Editing a nanobody against a Greek key crystallin protein

The starting design is a 120-residue nanobody set against strands and loops of a beta/gamma crystallin 'Greek key' domain-containing protein from Micromonosporaceae. Every structure and binding outcome here is computed, and nothing has been measured.

Target sequence: MRTILAKTTLILAGTAALIGLGATGASAAPTAQAAVADSPLTLGEHQSLSGSTWDYRSTNRAINPEDEASSAYNHSSVAWVLYQHDNFEGRRYCLKPGQRISNLHDSRWDFGDKISSVQRLGVTSCNGYPTF

Starting nanobody: DVQLVESGGGLVQAGGSLGLSCAASGTVSNIYRMGWYRQAPGKQREMVATSFSGLRTIYADSAKGRFTISRDNAKNTVYLQMNSLKPEDTAVYYCNYGIRVTSNRSEAYWGQGTQVTVSS

Predicted complex (target, then binder):
């Protein structure tokens, strides 16, 4: 497993353009909020996000609910990897920035109702992960 | 309690245009998604156009260039302008709203549908 795990935390990297708004005196945290805002990965219960949906903005090793998604839209600016099992195990497919899968049950992938963890790659490329 | 009501369906000649609307009743806030889906007899329901709040609009390939989704957030209403209609567009059209129940989760609501029939 890559150590991706850790974090990235640094979301505030570089241009953590802190929105000085929150801390007039200076909290670094409030000023950075604009820089970390990104659109989510959205998983949907039914095709084309037509049912309940769940948004993910960071890596999640055990999504809840798991095994419910029939569609997946990557609204974010970076690639995400969707995994069959918790803790980034099992079959996996990378979803490029802006990519959407309206029906995960399609025979090309047969991945509907199987996703249990999601990993935000933080870059635009799927770099060696299998793609949809 | 949210109820969605579609209107604007009807019979139109091929090449013609039709505008659909869908309004939500009751007090509704935090609408995440407003979309149009359709189902022709014997086919699966398919997405036509979806507008996500604060995100880009998505069109099915069959709708691109001919259909335009728009929304009036003050009235909680979504519209579908359909131009250059073809017999293949004949279907029951449903609106579907996604409403946030938490910051990261939404639930879906469906209208009862409006028939669009395009004669050749």
């Amino acid at each position: 497993m890559r150590t991706i795990l850790a974090k990235t935390t640094l979301i505030l990297a570089g241009t953590a353009a802190l929105i000085g708004l929150g801390a007039t005196g200076a909290s670094a945290a409030p000023t950075a909020q604009a820089a970390v805002a990104d659109s989510p990965l959205t998983l949907g219960e039914h095709q084309s996000l037509s049912g309940s949906t769940w948004d993910y903005r960071s890596t999640n090793r055990a999504i809840n609910p798991e095994d419910e998604a029939s569609s997946a839209y990557n609204h974010s600016s970076v690639a995400w990897v969707l995994y069959q099992h918790d803790n980034f195990e099992g079959r996996r497919y990378c979803l490029k920035p802006g990519q959407r899968i309206s029906n995960l049950h399609d025979s090309r992938w047969d991945f509907g109702d199987k996703i249990s963890s999601v990993q935000r790659l933080g870059v635009t490329s799927c770099n060696g992960y299998p793609t949809f | 309690d949210v109820q969605l009501v579609e209107s604007g369906g009807g019979l139109v000649q091929a090449g013609g245009s039709l505008g659909l609307s869908c309004a939500a009743s009751g007090t509704v806030s935090n609408i995440y998604r407003m979309g149009w889906y359709r189902q022709a007899p014997g086919k699966q329901r398919e997405m036509v156009a979806t507008s996500f709040s604060g995100l880009r609009t998505i069109y099915a390939d069959s709708a691109k260039g001919r259909f335009t989704i728009s929304r009036d957030n003050a009235k909680n209403t979504v519209y579908l302008q359909m131009n250059s209609l073809k017999p293949e567009d004949t279907a029951v059209y449903y609106c579907n709203y996604g409403i946030r129940v938490t910051s990261n989760r939404s639930e879906a609501y469906w209208g009862q549908g409006t028939q669009v029939t395009v004669s050749s």

Numbering is sequential along each chain, not an antibody scheme. The binder's CDR3 runs along target G51 to D55, pairing backbones with T53 and D55. Its CDR2 rests on target L49, Y73, H75 and R100, while CDR1 hydrogen-bonds to T42 and the L49 backbone. Framework residues Y37 and W110 lie against target S50. Each mutant is made from the running best and compared with it, and all edits are to the binder.

Are R56S and S103N together predicted to make the binder less effective?

Result: No, more effective. In CDR2, R56 hydrogen-bonds to the target's G98 backbone but sits near the like charge of target R100. The pose shifts, and S56 bonds to target Y73 instead. Position 103 in CDR3 only grazes the target before and after. Relief of repulsion is a plausible cause, though neither edit is tested alone. Both are carried forward.

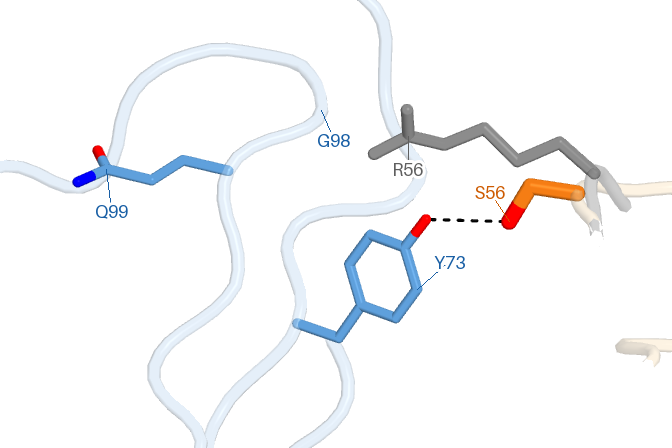
R56S near target Y73, G98 and Q99, with the old side chain gray, the new one orange and target residues blue. Throughout, dashed lines are the polar contacts of just the one model drawn; the text goes by what most predictions agree on, which may be fewer bonds.

What is the expected effect of Y32R on binding?

Result: It is expected to enhance binding. The CDR1 tyrosine lies against target T42, T53 and H75, hydrogen-bonding to H75. In a shifted pose, arginine bonds to T42 and forms a salt bridge with target D55, while binder R33 gains a bond to the target's G51 backbone. Pairing opposite charges probably helps. This mutant becomes the running best.

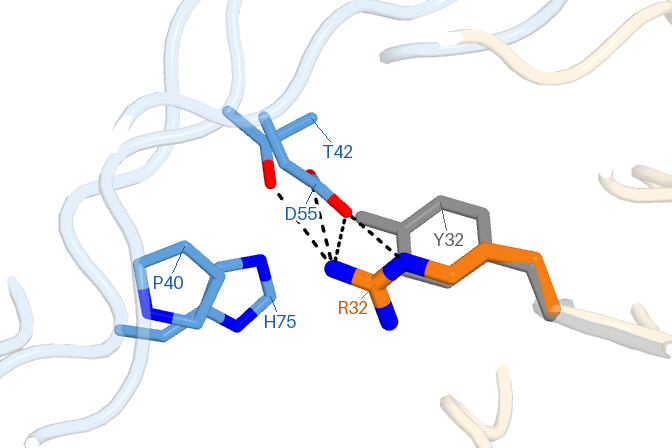
Y32R near target P40, T42, D55 and H75, with the old binder laid onto the new pose.

Do R33Q and R100L together weaken or strengthen predicted binding?

Result: They weaken it greatly. R33 in CDR1 hydrogen-bonds to target T53 and the backbones of L49 and G51, whereas the shorter glutamine only brushes L49. In CDR3, leucine cannot keep binder R100's salt bridge to target D55. Binder N96 also loses its bond to the target's S50 backbone. Either edit could contribute, and both are dropped.

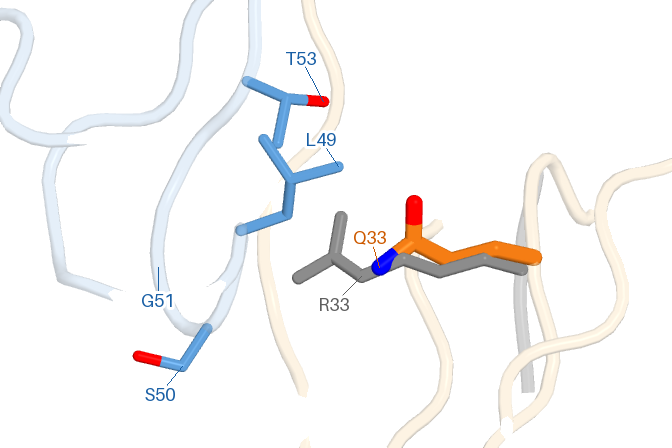
R33Q near target L49, S50, G51 and T53.

Is R33G predicted to make the binder less effective?

Result: Yes, less effective. Glycine makes no lasting contact, and the bond from binder N96 to target S50 disappears again. Arginine's reach and hydrogen-bond donors seem to suit this target loop and may steady the neighbouring contact. R33 stays.

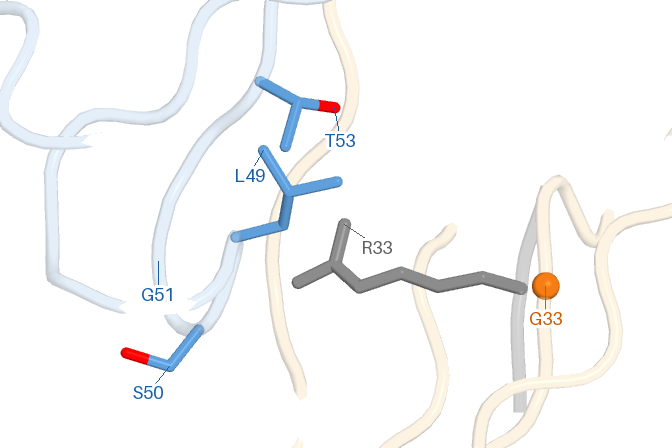
R33G near target L49, S50, G51 and T53.

What effect on binding is expected from N103S with R105S?

Result: They are expected to diminish it. In CDR3, R105 lies against target W54, as long arginine side chains often do with aromatic rings, while serine hardly reaches it. Position 103 loses only a glancing touch, and binder R33 trades its bond to target T53 for one to the S50 backbone. Lost tryptophan packing is a likely but unproven cause. Neither edit is kept.

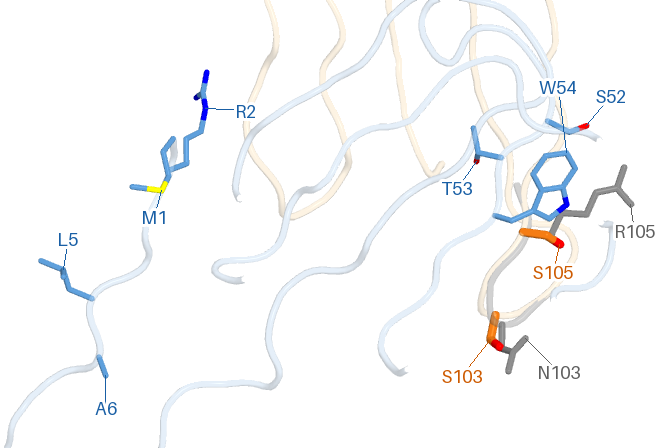
R105S and N103S, with target residues including L5, S52, T53 and W54.

Do L55G and E107D together weaken or strengthen predicted binding?

Result: They strengthen it. Glycine gives up the CDR2 leucine's contact with target H75, but binder S56 now nestles against Y73 and H75 and hydrogen-bonds to H75. In CDR3, D107 bonds to target S52, which the longer glutamate only skims in the running best. Binder R32 loses its bond to target T42. Extra room in CDR2, a better-placed carboxylate or both may explain the gain. The pair is carried forward.

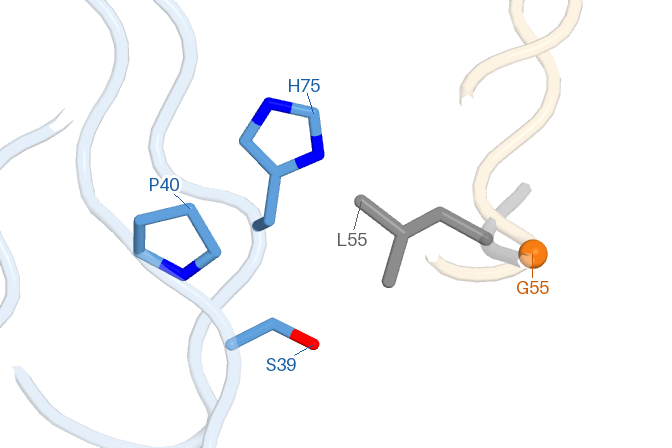
L55G near target S39, P40 and H75.

Are R105S and S106R together predicted to make the binder less effective?

Result: Yes, far less effective. In the running best, R105 rests on target W54 and S106 pairs its backbone with target T53. The mutant has no reliable modelled pose, so its contacts cannot be read. Disruption of the CDR3 pairing is one possibility. Both edits are discarded.

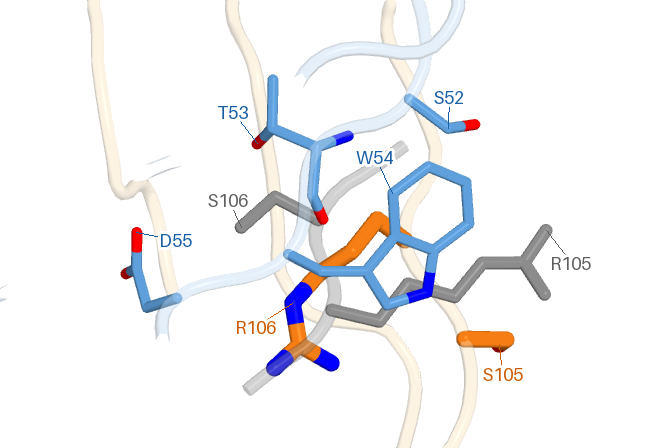
S106R and R105S near target S52, T53, W54 and D55, with the mutant laid onto the earlier design's pose.

What is the expected effect of S56D on binding?

Result: Little or none is expected. Serine sits against target Y73 and H75 and bonds to H75, while aspartate hydrogen-bonds to both. A small polar side chain seems sufficient here, with no evident benefit from negative charge. S56 stays.

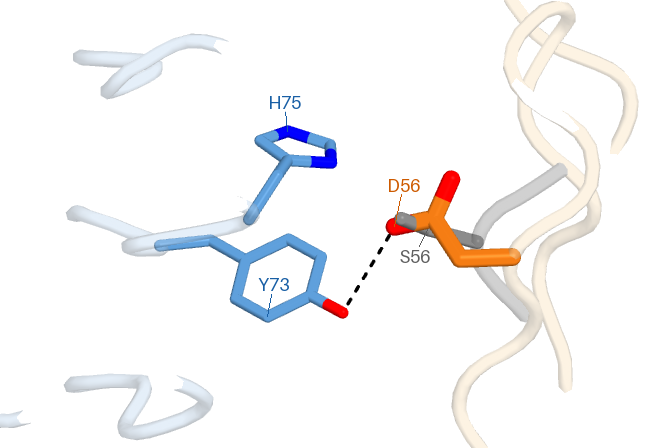
S56D near target Y73 and H75.

Does D107N weaken or strengthen predicted binding?

Result: It weakens it greatly. Asparagine keeps the hydrogen bond to target S52, and the other changes are modest: binder S56 loses packing on target H75, and binder R32 gains packing on target D55. The contacts do not explain so large a drop. Since the two side chains are similar in shape, the negative charge may matter. D107 stays.

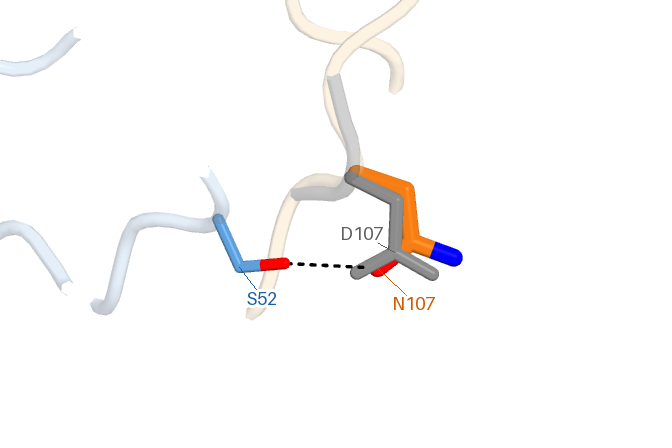
D107N beside target S52.

Are R32Y and N104H together predicted to make the binder less effective?

Result: Yes, far less effective. Tyrosine hydrogen-bonds to target T42 and D55 but cannot form the salt bridge. H104 keeps the backbone pairing with D55 but loses asparagine's additional bond to that backbone. The pose shifts, and binder S56 no longer packs on target Y73. The drop fits the earlier preference for arginine at 32, although histidine may contribute. Neither edit is kept.

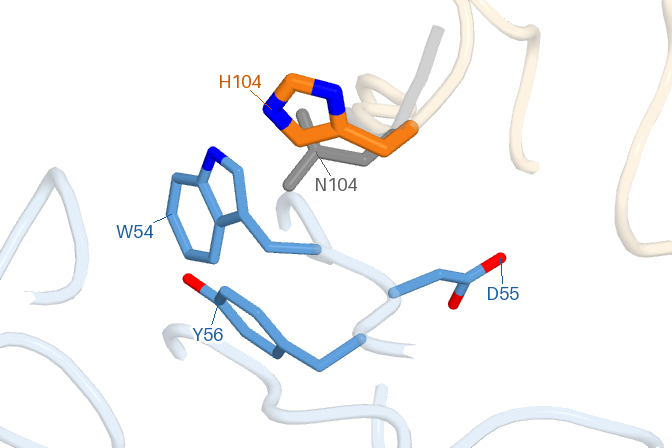
N104H near target W54, D55 and Y56.

What effect on binding is expected from R32Y with S56G?

Result: They are expected to diminish it sharply. The edits remove the charge that pairs with target D55 and the hydroxyl beside target Y73 and H75. No trustworthy pose emerges, and the separate costs are unknown. The running best stands.

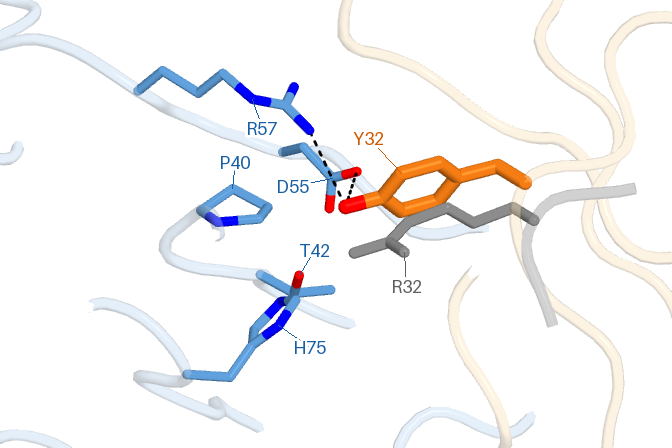
R32Y near target P40, T42, D55, R57 and H75.

Does I58Q weaken or strengthen predicted binding?

Result: It weakens it. Both side chains at this CDR2 position lie against target Y73 and R100, and binder R32 even regains its bond to target T42, so the contacts alone give no explanation. Nonpolar isoleucine may suit the aromatic ring and arginine's hydrocarbon stem better than an amide does. I58 stays.

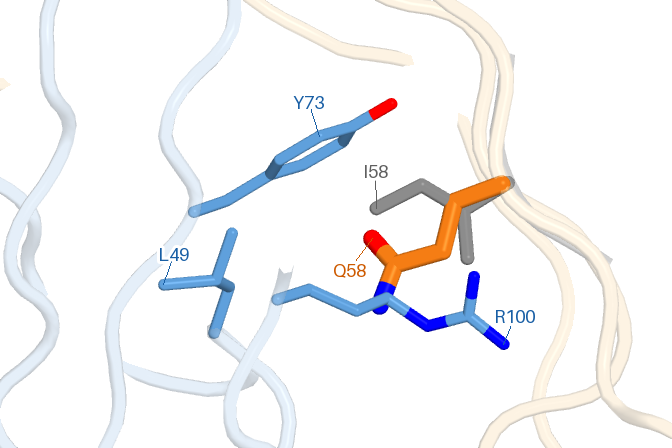
I58Q near target L49, Y73 and R100.

Is N104S predicted to make the binder less effective?

Result: No, about equally effective. Serine loses asparagine's packing and extra hydrogen bond at target D55 but preserves the backbone pairing. That suggests the main chain does most of the work here. The running best keeps N104.

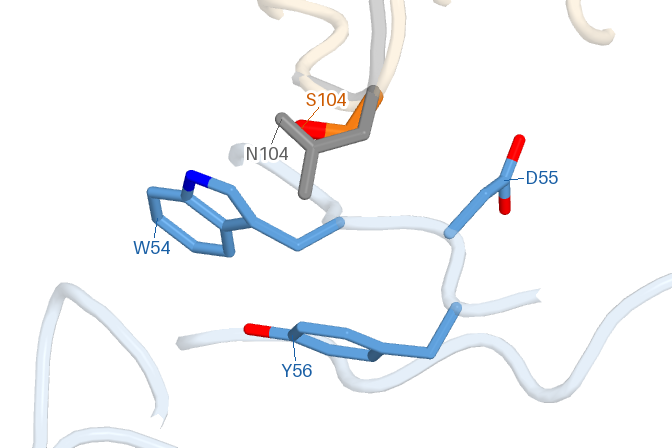
N104S near target W54, D55 and Y56.

What is the expected effect of S106R on binding?

Result: It is expected to diminish binding sharply. S106 pairs its backbone with target T53, and with arginine there the complex cannot be modelled with confidence. This edit alone is therefore enough for a drop like the one seen alongside R105S. A bulky, charged side chain probably does not fit where the strands meet. S106 stays.

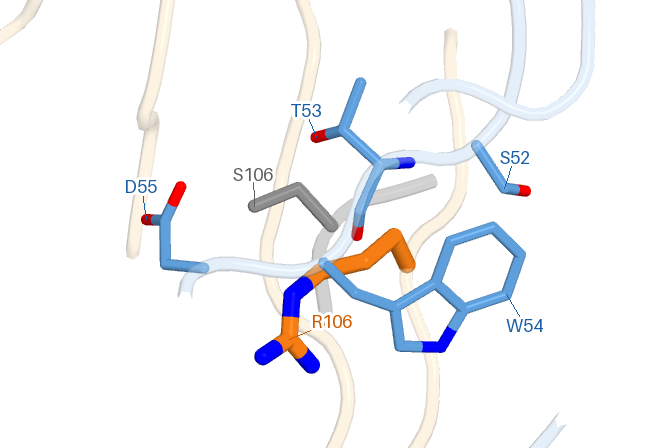
S106R near target S52, T53, W54 and D55, with the mutant laid onto the earlier design's pose.

Do I58E and A108Y together weaken or strengthen predicted binding?

Result: They weaken it greatly. In the running best, I58 rests on target Y73 and R100, and A108 in CDR3 sits against target G51. The mutant yields no dependable pose. Glutamate may suit the packing site poorly, or tyrosine may crowd the target's backbone, but the two cannot be separated. Both are dropped.

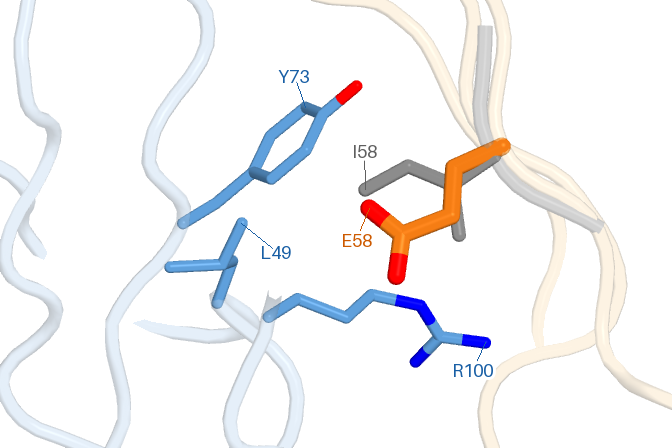
I58E near target L49, Y73 and R100, with the mutant laid onto the earlier design's pose.

The best design overall carries Y32R, L55G, R56S, S103N and E107D. It is predicted to bind far better than the start, with a confidently modelled interface.

Final nanobody: DVQLVESGGGLVQAGGSLGLSCAASGTVSNIRRMGWYRQAPGKQREMVATSFSGGSTIYADSAKGRFTISRDNAKNTVYLQMNSLKPEDTAVYYCNYGIRVTNNRSDAYWGQGTQVTVSS

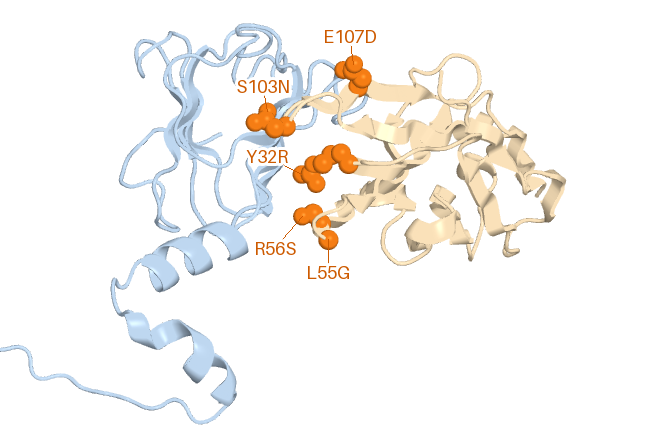
The whole final complex, with the target pale blue, the binder pale orange and side chains that differ from the start as orange spheres.

The predictions favor a binder whose CDR3 pairs backbones with target T53 and D55. Along that loop they favor a small serine at 106 and aspartate at 107 facing target S52, with either asparagine or serine at 104. Arginine at 105 against target W54 and alanine at 108 against G51 look worth keeping, though neither is tested alone. In CDR1 they favor arginine at 32 to pair with target D55, and arginine at 33 to reach the target's L49 to T53 stretch.

Around target Y73 and H75, they favor a small polar residue at binder position 56 and nonpolar isoleucine at 58, with glycine at 55 possibly making room. Binder F52, Y37, N96 and W110 complete the contact around target L49 and S50 but are never varied. The predictions argue against arginine at 106, a neutral amide at 107, a polar replacement at 58, removing either CDR1 arginine and, more tentatively, placing positive charge beside target R100.